# Substitutions in an antibody Fv against a MaoC-like dehydratase

Target, a MaoC-like dehydratase from Alphaproteobacteria: MSKSLFLDDLQVGQQWHGGPIEMTEADIIRFASEYDPQPMHIDSAAAANGRFGGIIASGWHVASVVMRDFVEVAPFGNTPLLGLKIDDLTWRVPVRPGDVLRITREVVDIARSRSKPDRGVLTMRMTVTNQEGAVVMAFTNLIQMPTRPDIDS

Starting Fv, numbered sequentially along each chain: VH: EVQLVESGGGLVQPGGSLRLSCAASGFTFRKYRMHWVRQAPGKGLEWVASITPSSSYTSYADSVKGRFTISADTSKNTAYLQMNSLRAEDTAVYYCARRSFAEDDGGGEPEIRSYWGQGTLVTVSS VL: DIQMTQSPSSLSASVGDRVTITCRASQSIDTDLAWYQQKPGKAPKLLIYSATTLASGVPSRFSGSRSGTDFTLTISSLQPEDFATYYCQQIDYWNRKYTFGQGTKVEIK

The two are predicted to dock like this:
């Protein structure tokens, strides 16, 4: 049974690790065929002759697997969260078929609401690395998160 | 334990061909990029080529592009270096290597490790 | 292409000395640089990755630093077992190319 965590349970500098996530060619083509059907993501011959020398994953696919991993790991248990904002999203290195991704999530700020004491804003830095240790994507996520309920009396 | 064992080195005439093998064990071979690195006698290290075995994505140093072909057979957990049109300057000890996160550290902090074989000597001489 | 200039090509030092070895990149490579130690007849050993991160099992007398495109390996107090040749390696993760510096031979005297 996974323990639910609330805003007041967290500390700046606290970390969680996600992955490994294998980025297969089949998954890359499937995601991009639906959501980002540029030739460099779906057409092996066109991609081989293009800038990247082969198929690469859509940046949005990489972002999506980070969200899937977060839901599966459930670092805060069942605590309801509301995504507010993504800042400084950077795709730094192409993700290629066969790459294995790992994720580091770090709390960088915790701000309680002045007007609504039952919630606040959690700021997290997400860093995604491949099997060689390269940062392939990074971003900052601002999340509305409840404080621990005080209703047992 | 991760092990990399090179084989296939030997004496070859200029213009000849030779195929090197790197037998890998102790990890999921298909998931990690494999490298060939060479060192001429008394000289420094030179990266030669690399491959992601599961996708066959390859890269080459300019000094060998067009003459050398790296490949991998995931059913045999083996990387290969096909060396054609060999020249005297290709004389070197050839290492295979893996530089990556450890596959399984029991959930500990991720860290980069480097694994190397013992090397195999290629001599290109008349 | 990015050129790496490693210096010096060799040096002599006494046990206990502070030793520094430098690699300069011809353009920015962020922190994508590693340092290796190689003893005669042996395969190289990773010392430092991502410019400053000490590899597991490497003594704390080894450190890496970066100032712009200049990267430095430092041995704070040279030990007899540190007699070796040291290489930097630039990692081009975009093109998956991996270029070694020419090496620095450290001789104990």
């Amino acid at each position: 049974m996974s323990k639910s965590l609330f805003l007041d349970d967290l500390q700046v500098g606290q970390q969680w690790h996600g992955g490994p996530i294998e980025m297969t060619e089949a998954d890359i083509i499937r995601f991009a065929s639906e959501y980002d059907p540029q030739p460099m993501h779906i057409d092996s011959a066109a991609a081989a002759n293009g800038r990247f020398g082969g198929i690469i994953a859509s940046g949005w696919h990489v972002a999506s697997v980070v969200m899937r991993d977060f839901v599966e790991v459930a670092p805060f248990g069942n605590t309801p969260l509301l995504g507010l904002k993504i800042d400084d999203l950077t795709w730094r290195v192409p993700v290629r078929p066969g790459d294995v991704l790992r994720i580091t999530r770090e709390v960088v700020d915790i701000a309680r609401s002045r007007s609504k004491p039952d919630r606040g804003v959690l700021t997290m830095r997400m860093t995604v690395t491949n099997q060689e240790g390269a940062v392939v994507m990074a971003f900052t996520n601002l999340i509305q998160m409840p404080t621990r309920p005080d209703i047992d009396s | 334990e991760v092990q990399l064992v090179e084989s296939g080195g030997g004496l070859v005439q200029p213009g000849g061909s030779l195929r090197l093998s790197c037998a890998a064990s102790g990890f999921t071979f298909r998931k990690y990029r494999m490298h060939w690195v060479r060192q001429a006698p008394g000289k420094g290290l030179e990266w030669v080529a690399s491959i992601t075995p599961s996708s066959s994505y390859t890269s080459y140093a300019d000094s060998v592009k067009g003459r050398f072909t790296i490949s991998a057979d995931t059913s045999k957990n083996t990387a290969y270096l096909q060396m054609n049109s060999l020249r005297a300057e290709d004389t070197a000890v050839y290492y295979c290597a893996r530089r990556s996160f450890a596959e399984d550290d029991g959930g500990g902090e991720p860290e980069i490790r480097s694994y190397w074989g013992q090397g195999t000597l290629v001599t290109v001489s008349s | 292409d990015i050129q790496m200039t490693q210096s010096p090509s060799s040096l002599s030092a006494s046990v206990g000395d502070r030793v520094t070895i430098t690699c300069r990149a011809s353009q920015s490579i962020d922190t994508d640089l590693a340092w290796y130690q190689q003893k005669p007849g042996k395969a190289p050993k990773l010392l430092i990755y991502s410019a400053t991160t000490l590899a597991s099992g490497v003594p704390s007398r080894f450190s890496g630093s970066r100032s712009g495109t200049d990267f430095t390996l430092t041995i704070s107090s040279l030990q007899p077992e540190d007699f070796a040749t040291y290489y930097c390696q630039q990692i081009d993760y975009w093109n998956r190319k991996y270029t070694f510096g020419q090496g620095t031979k450290v001789e104990i005297k």

All structures and binding effects described here were computed, not measured.

## 1. VL Arg96

The first substitution was VL arginine 96 to tyrosine. The arginine had hydrogen-bonded to the target's Pro94 backbone and salt-bridged to Asp99 and Glu132, but lay near the target's own Arg96. Owing to this substitution, the modelled complex strengthened, and the mutant became the running best. The tyrosine packed against target Arg96 and Asp99 and hydrogen-bonded to Asp99 and Asn130. Relieving the charge repulsion while keeping polar contacts probably outweighed the lost salt bridges.

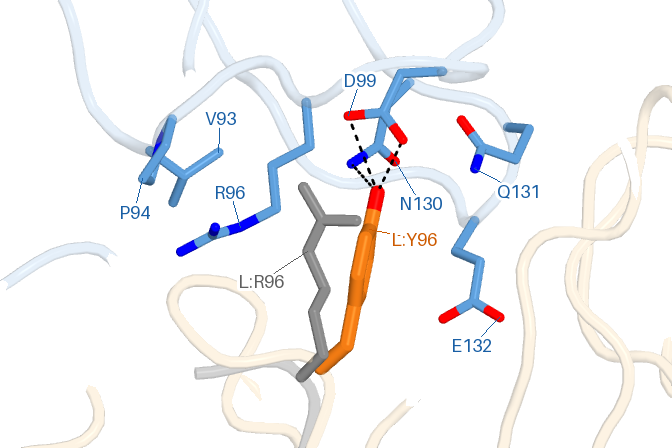
VL arginine 96 (gray) to tyrosine (orange), with target residues including Arg96, Asp99 and Asn130 in blue. Dashes in these pictures mark polar contacts in a single prediction; a bond that most other predictions lack is treated as absent in the text.

## 2. VH Arg30, VL Trp94 and Tyr96

This mutant combined VH arginine 30 to tyrosine, VL tryptophan 94 to tyrosine and VL tyrosine 96 to isoleucine. The old residues had, respectively, salt-bridged to target Glu22, rested against Phe52 and Pro94, and engaged Arg96, Asp99 and Asn130. Predicted binding worsened sharply. No reliable pose emerged, so the damage could not be apportioned.

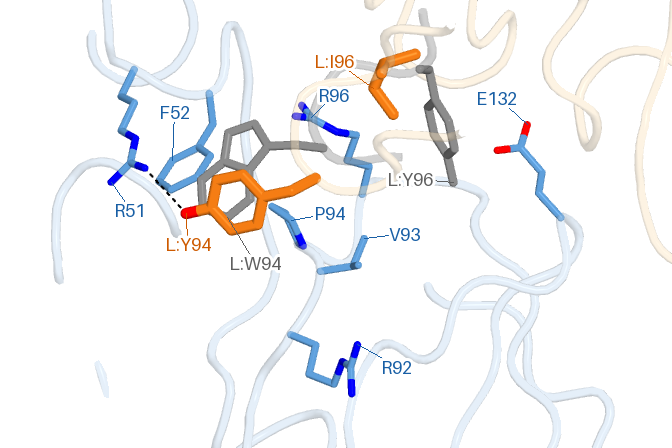
VL tryptophan 94 to tyrosine and tyrosine 96 to isoleucine, near target Phe52, Pro94 and Arg96.

## 3. VL Tyr98

VL tyrosine 98 to leucine replaced a residue hydrogen-bonded to target Glu132. Per the model, binding moved far below the running best. The Fv could not be placed with confidence. Leucine lacks both ring and hydroxyl, suggesting that the carboxylate needed its polar partner.

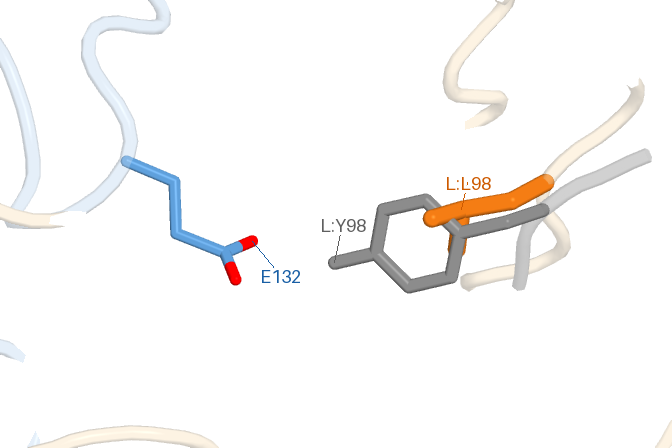
VL tyrosine 98 to leucine, beside target Glu132.

## 4. VH Lys31 and Ser100, VL Tyr93

The substitutions were VH lysine 31 to histidine, VH serine 100 to glycine and VL tyrosine 93 to tryptophan. Lys31 had touched target Val100, Ser100 had grazed Gln131 and Glu132, and Tyr93 had lain against Val93, Glu132 and Ala134. Together they made the Fv bind better in the prediction, and all were carried forward. VH His31 additionally reached target Pro20, while VL Trp93 kept the tyrosine's packing without its hydrogen bond to the Glu132 backbone. Broader nonpolar contact may have helped, though no substitution was isolated.

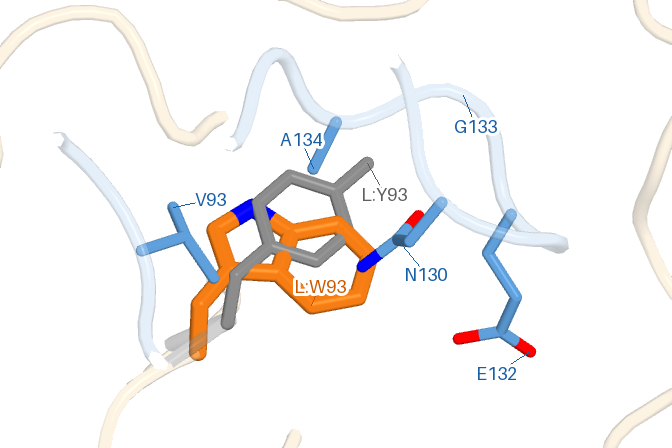
VL tyrosine 93 to tryptophan, near target Val93, Glu132 and Ala134.

## 5. VH Arg33

VH arginine 33 to tyrosine altered a side chain lying against target Glu132. With the running best as the baseline, it greatly lowered predicted affinity. The tyrosine kept that contact and hydrogen-bonded to target Asp99, but VL Tyr96 lost its own bond to Asp99. Positive charge probably suited this acidic patch better.

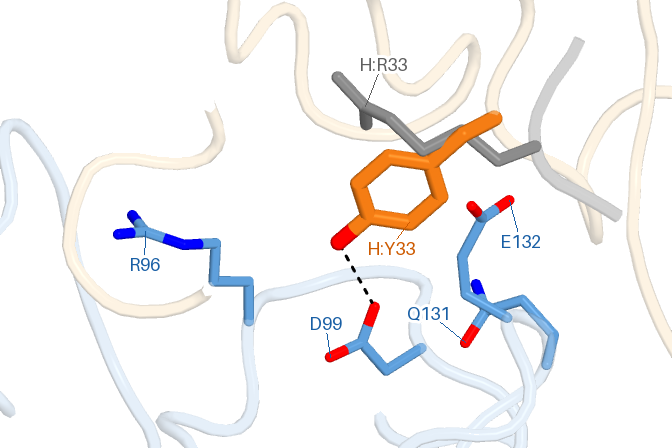
VH arginine 33 to tyrosine, near target Asp99 and Glu132.

## 6. VH His31, VL Asn95

VH histidine 31 to tyrosine was paired with VL asparagine 95 to phenylalanine. The histidine had touched target Pro20 and Val100; the asparagine had no lasting contact. Owing to the pair, the computed complex strengthened, giving a new running best. VH Tyr31 retained both contacts and VL Phe95 met target Phe52. That added aromatic packing was a plausible, though untested, cause.

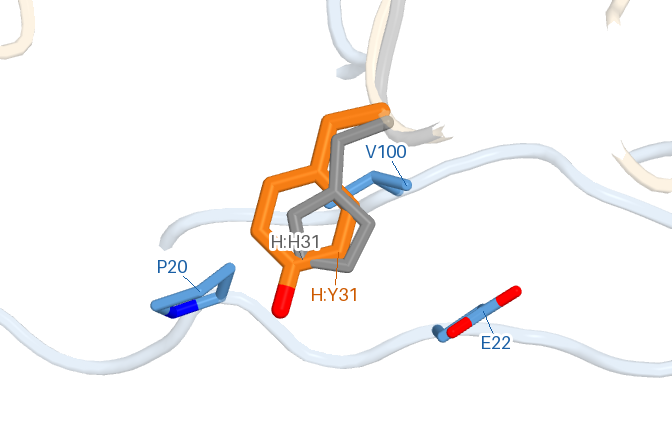
VH histidine 31 to tyrosine, near target Pro20, Glu22 and Val100.

## 7. VH Gly100

VH glycine 100 to aspartate changed a position that only brushed target Gln131 and Glu132. Binding was predicted to worsen greatly, and no dependable pose was found. The added side chain may have crowded the loop or repelled Glu132.

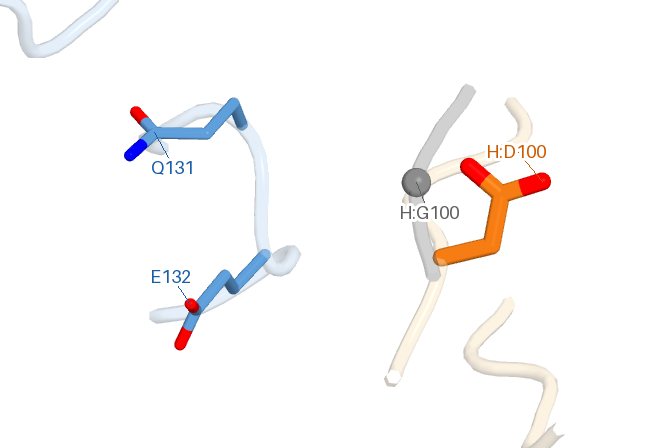
VH glycine 100 to aspartate, near target Gln131 and Glu132.

## 8. VH Arg30 and Ser55

This mutant carried VH arginine 30 to lysine and VH serine 55 to threonine. The arginine had paired with target Glu22, and the serine had hydrogen-bonded to the Pro97 backbone. Per the model, binding moved downward from the running best. Both interactions survived and the threonine also touched target Gly98, so the contacts left the decline unexplained.

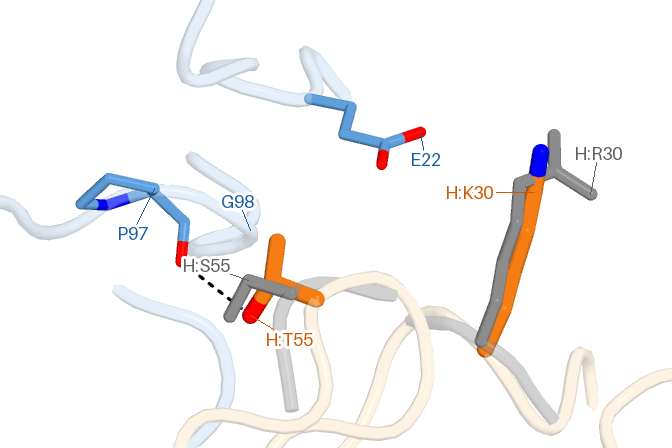
VH arginine 30 to lysine and serine 55 to threonine, near target Glu22, Pro97 and Gly98.

## 9. VL Tyr96

VL tyrosine 96 to isoleucine, now made alone, replaced a residue that packed against and hydrogen-bonded to target Asp99. It made the Fv a poorer predicted binder. Isoleucine touched only target Arg96, and new salt bridges from VH Arg33 to Asp99 and Glu132 did not compensate. The tyrosine therefore seemed to contribute through its ring and hydroxyl as well as its neutrality.

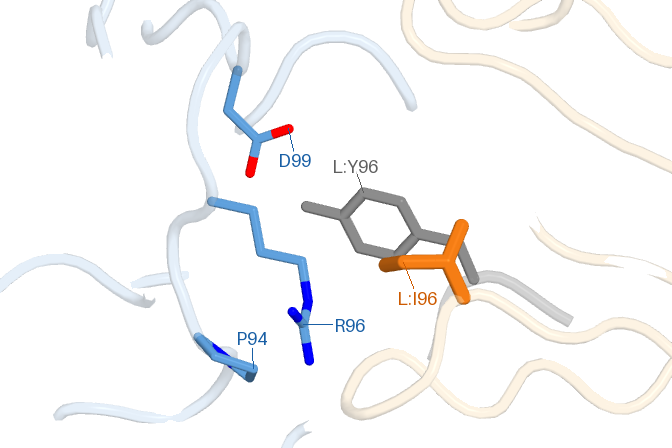
VL tyrosine 96 to isoleucine, near target Arg96 and Asp99.

## 10. VH Arg99, VL Tyr98

VH arginine 99 to asparagine accompanied VL tyrosine 98 to histidine. Both old residues had hydrogen-bonded to target Glu132, the arginine to its backbone. Against the running best, the pair lowered expected affinity steeply. The pose became uncertain, perhaps because the shorter side chains could not reach Glu132.

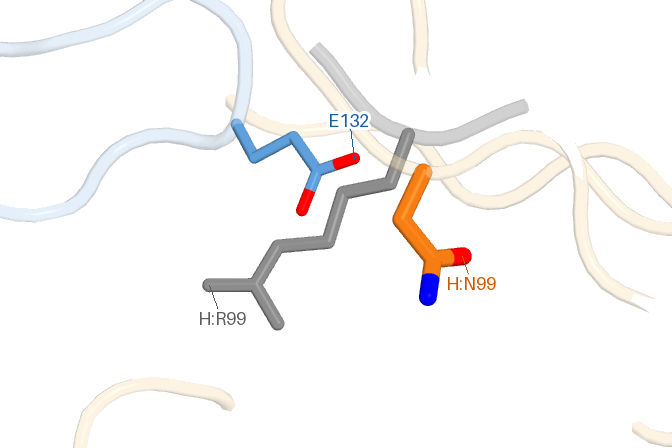
VH arginine 99 to asparagine, beside target Glu132.

## 11. VH Tyr31, VL Trp93 and Phe95

The substitutions were VH tyrosine 31 to lysine, VL tryptophan 93 to glutamate and VL phenylalanine 95 to leucine. These rings had covered target Pro20 and Val100; Val93, Glu132 and Ala134; and Phe52, respectively. Owing to these changes, the modelled complex weakened severely, with no trustworthy pose. Lost aromatic packing and a new negative charge near Glu132 were both possible causes.

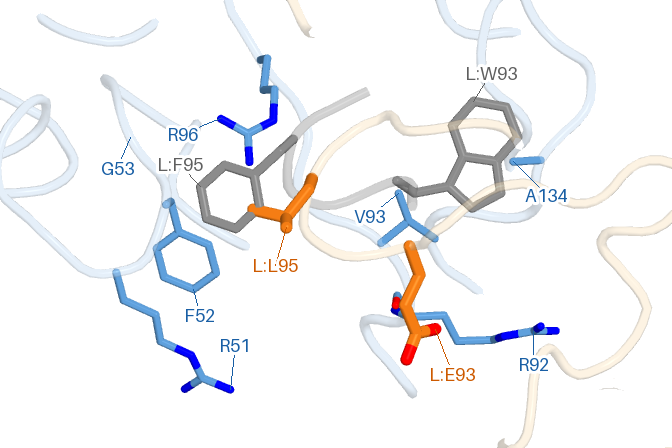
VL tryptophan 93 to glutamate and phenylalanine 95 to leucine, near target Phe52, Val93 and Ala134.

## 12. VH Tyr32, Tyr57 and Phe101

In VH, this mutant changed tyrosine 32 to asparagine, tyrosine 57 to glutamine and phenylalanine 101 to proline. Tyr57 had rested on target Arg96, while Phe101 packed against Arg102 and Gln131, which Tyr32 only skimmed. Computed binding worsened markedly. VH Gln57 made no stable contact and Pro101 kept only target Arg102, so reduced packing was the likely cost.

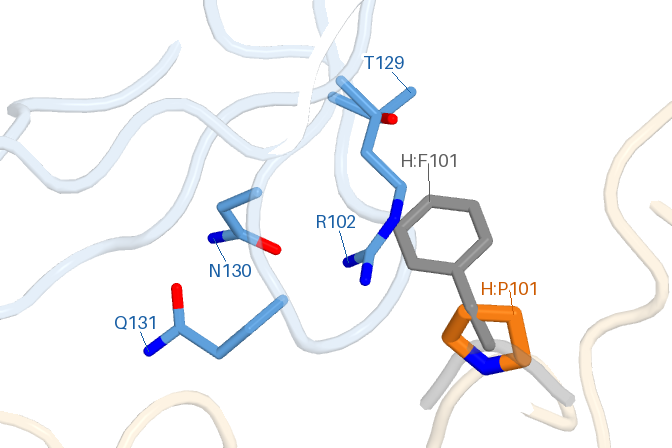
VH phenylalanine 101 to proline, near target Arg102 and Gln131.

## 13. VH Ser54, VL Phe95 and Tyr96

VH serine 54 to glutamine was combined with VL phenylalanine 95 to alanine and VL tyrosine 96 to lysine. The serine had grazed target Glu22 and Gly98, and the rings had engaged Phe52 and Asp99, respectively. Per the model, binding fell well below the running best. VL Ala95 lost target Phe52, VL Lys96 traded Asp99 for a salt bridge to Glu132, and VH Arg99 lost its bond to the Glu132 backbone. One salt bridge apparently could not replace these contacts.

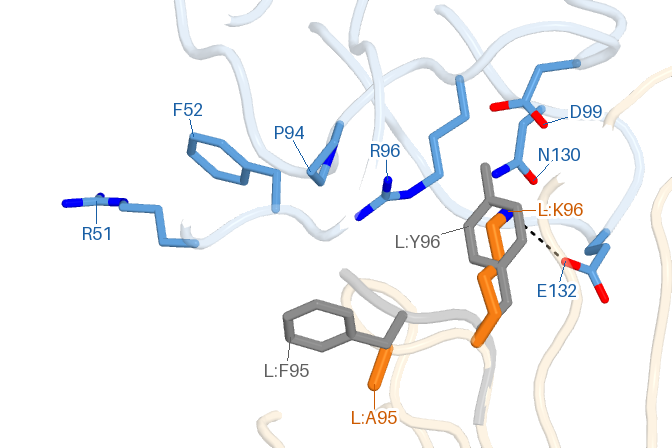
VL phenylalanine 95 to alanine and tyrosine 96 to lysine, near target Phe52, Asp99 and Glu132.

## 14. VH Phe101 and Glu109

VH phenylalanine 101 to tryptophan was paired with VH glutamate 109 to proline. The phenylalanine had packed against target Arg102 and Gln131; the glutamate had scarcely reached Gln15 and His17. The pair made the Fv a better predicted binder and entered the running best. The tryptophan extended its contacts to target Pro20, Val100, Leu101 and Asn130, while Pro109 took over His17 from VH Pro110. The larger ring probably filled the surface better, though the proline may also have contributed.

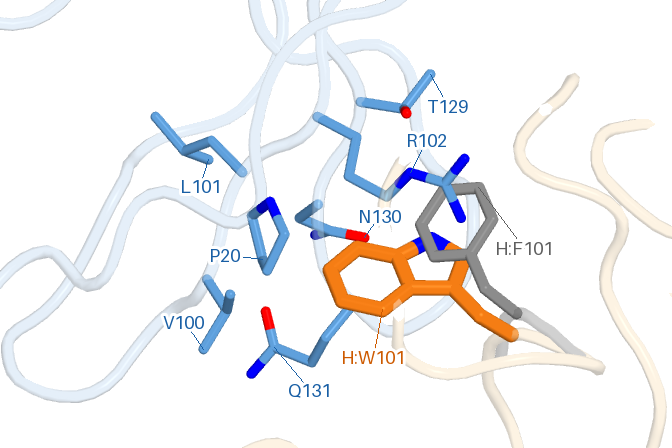
VH phenylalanine 101 to tryptophan, among target Pro20, Val100, Leu101, Arg102, Asn130 and Gln131.

## 15. VH Thr52

VH threonine 52 to arginine changed a residue resting on target Gly98. Relative to the running best, it sharply lowered predicted affinity. The arginine gained a salt bridge to target Asp99, but VH Tyr31 lost its packing on Pro20 and Glu22. The longer side chain may have shifted the neighboring loop.

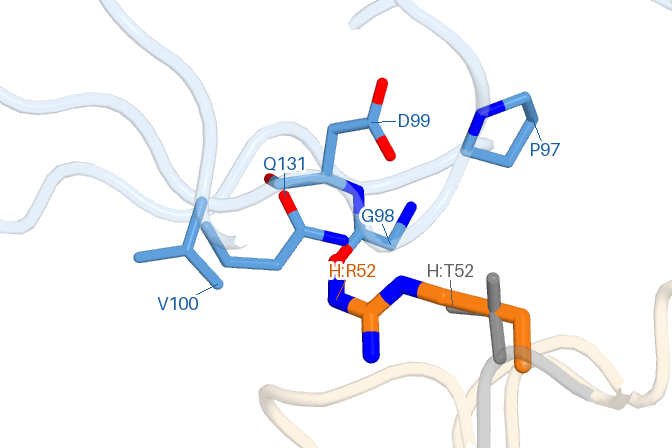
VH threonine 52 to arginine, near target Gly98 and Asp99.

## 16. VH Gly100

VH glycine 100 to arginine revisited the position at the edge of target Gln131 and Glu132. Owing to this substitution, the computed complex weakened greatly. The arginine only brushed Gln131, and packing by VH Tyr31 and VL Tyr96 diminished. Since aspartate had also fared badly, limited space or a glycine-friendly loop shape seemed a likelier explanation than charge.

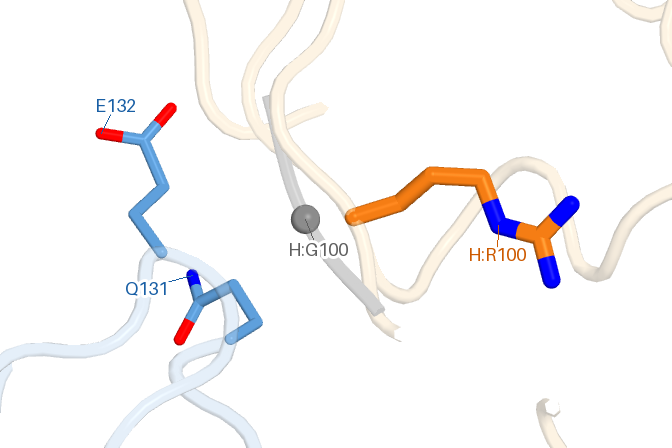
VH glycine 100 to arginine, near target Gln131 and Glu132.

## 17. VH Arg33 and Ser54

VH arginine 33 to phenylalanine came with VH serine 54 to glutamate. The arginine had lain against target Glu132, and the serine had grazed Gly98. Predicted binding worsened. The phenylalanine packed against target Gln131 and Glu132; the glutamate touched Pro97 and Gly98 but approached Glu25. That repulsion, or again the loss of positive charge at VH 33, may have been responsible.

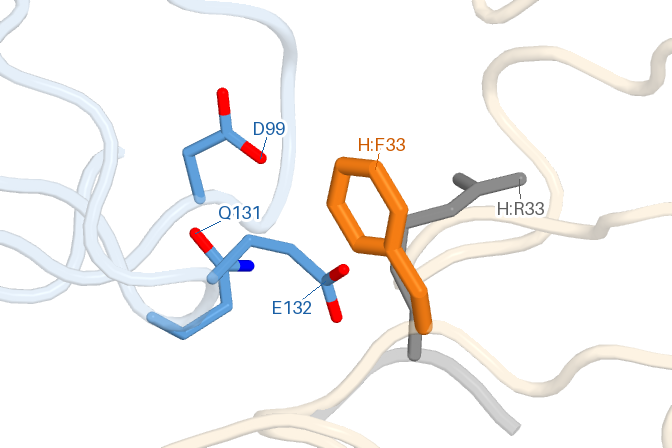
VH arginine 33 to phenylalanine, near target Asp99, Gln131 and Glu132.

## The overall best and what the target favored

Mutant 14 was the best overall, with a confidently modelled interface and far better predicted binding than the start. It had acquired VH Tyr31, Gly100, Trp101 and Pro109, and VL Trp93, Phe95 and Tyr96.

Final Fv: VH: EVQLVESGGGLVQPGGSLRLSCAASGFTFRYYRMHWVRQAPGKGLEWVASITPSSSYTSYADSVKGRFTISADTSKNTAYLQMNSLRAEDTAVYYCARRGWAEDDGGGPPEIRSYWGQGTLVTVSS VL: DIQMTQSPSSLSASVGDRVTITCRASQSIDTDLAWYQQKPGKAPKLLIYSATTLASGVPSRFSGSRSGTDFTLTISSLQPEDFATYYCQQIDWWFYKYTFGQGTKVEIK

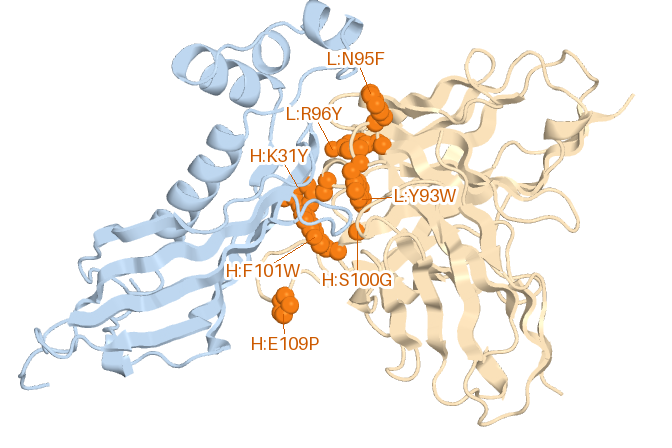
The final complex, with the target pale blue, the Fv pale orange and side chains differing from the start as orange spheres.

The predictions favored broad aromatic coverage: VH Tyr31 and Trp101 over target Pro20 and Val100, VL Trp93 over Val93 and Ala134, and VL Trp94 and Phe95 against Phe52. Most of this evidence came from combined substitutions. At VL 96, between target Arg96 and Asp99, a neutral, hydrogen-bonding tyrosine outperformed both arginine and isoleucine.

Target Glu132 appeared to anchor the interface, and the predictions favored keeping its polar and basic partners, VL Tyr98 and VH Arg33 and Arg99. The best design also retained salt bridges from VH Arg30 to target Glu22 and from VL Asp30 and Asp32 to target Arg92. The predictions favored small residues at VH 52 and 100, and weighed against stripping interface rings, placing acids near the target's carboxylates, or gaining a salt bridge at the expense of established packing.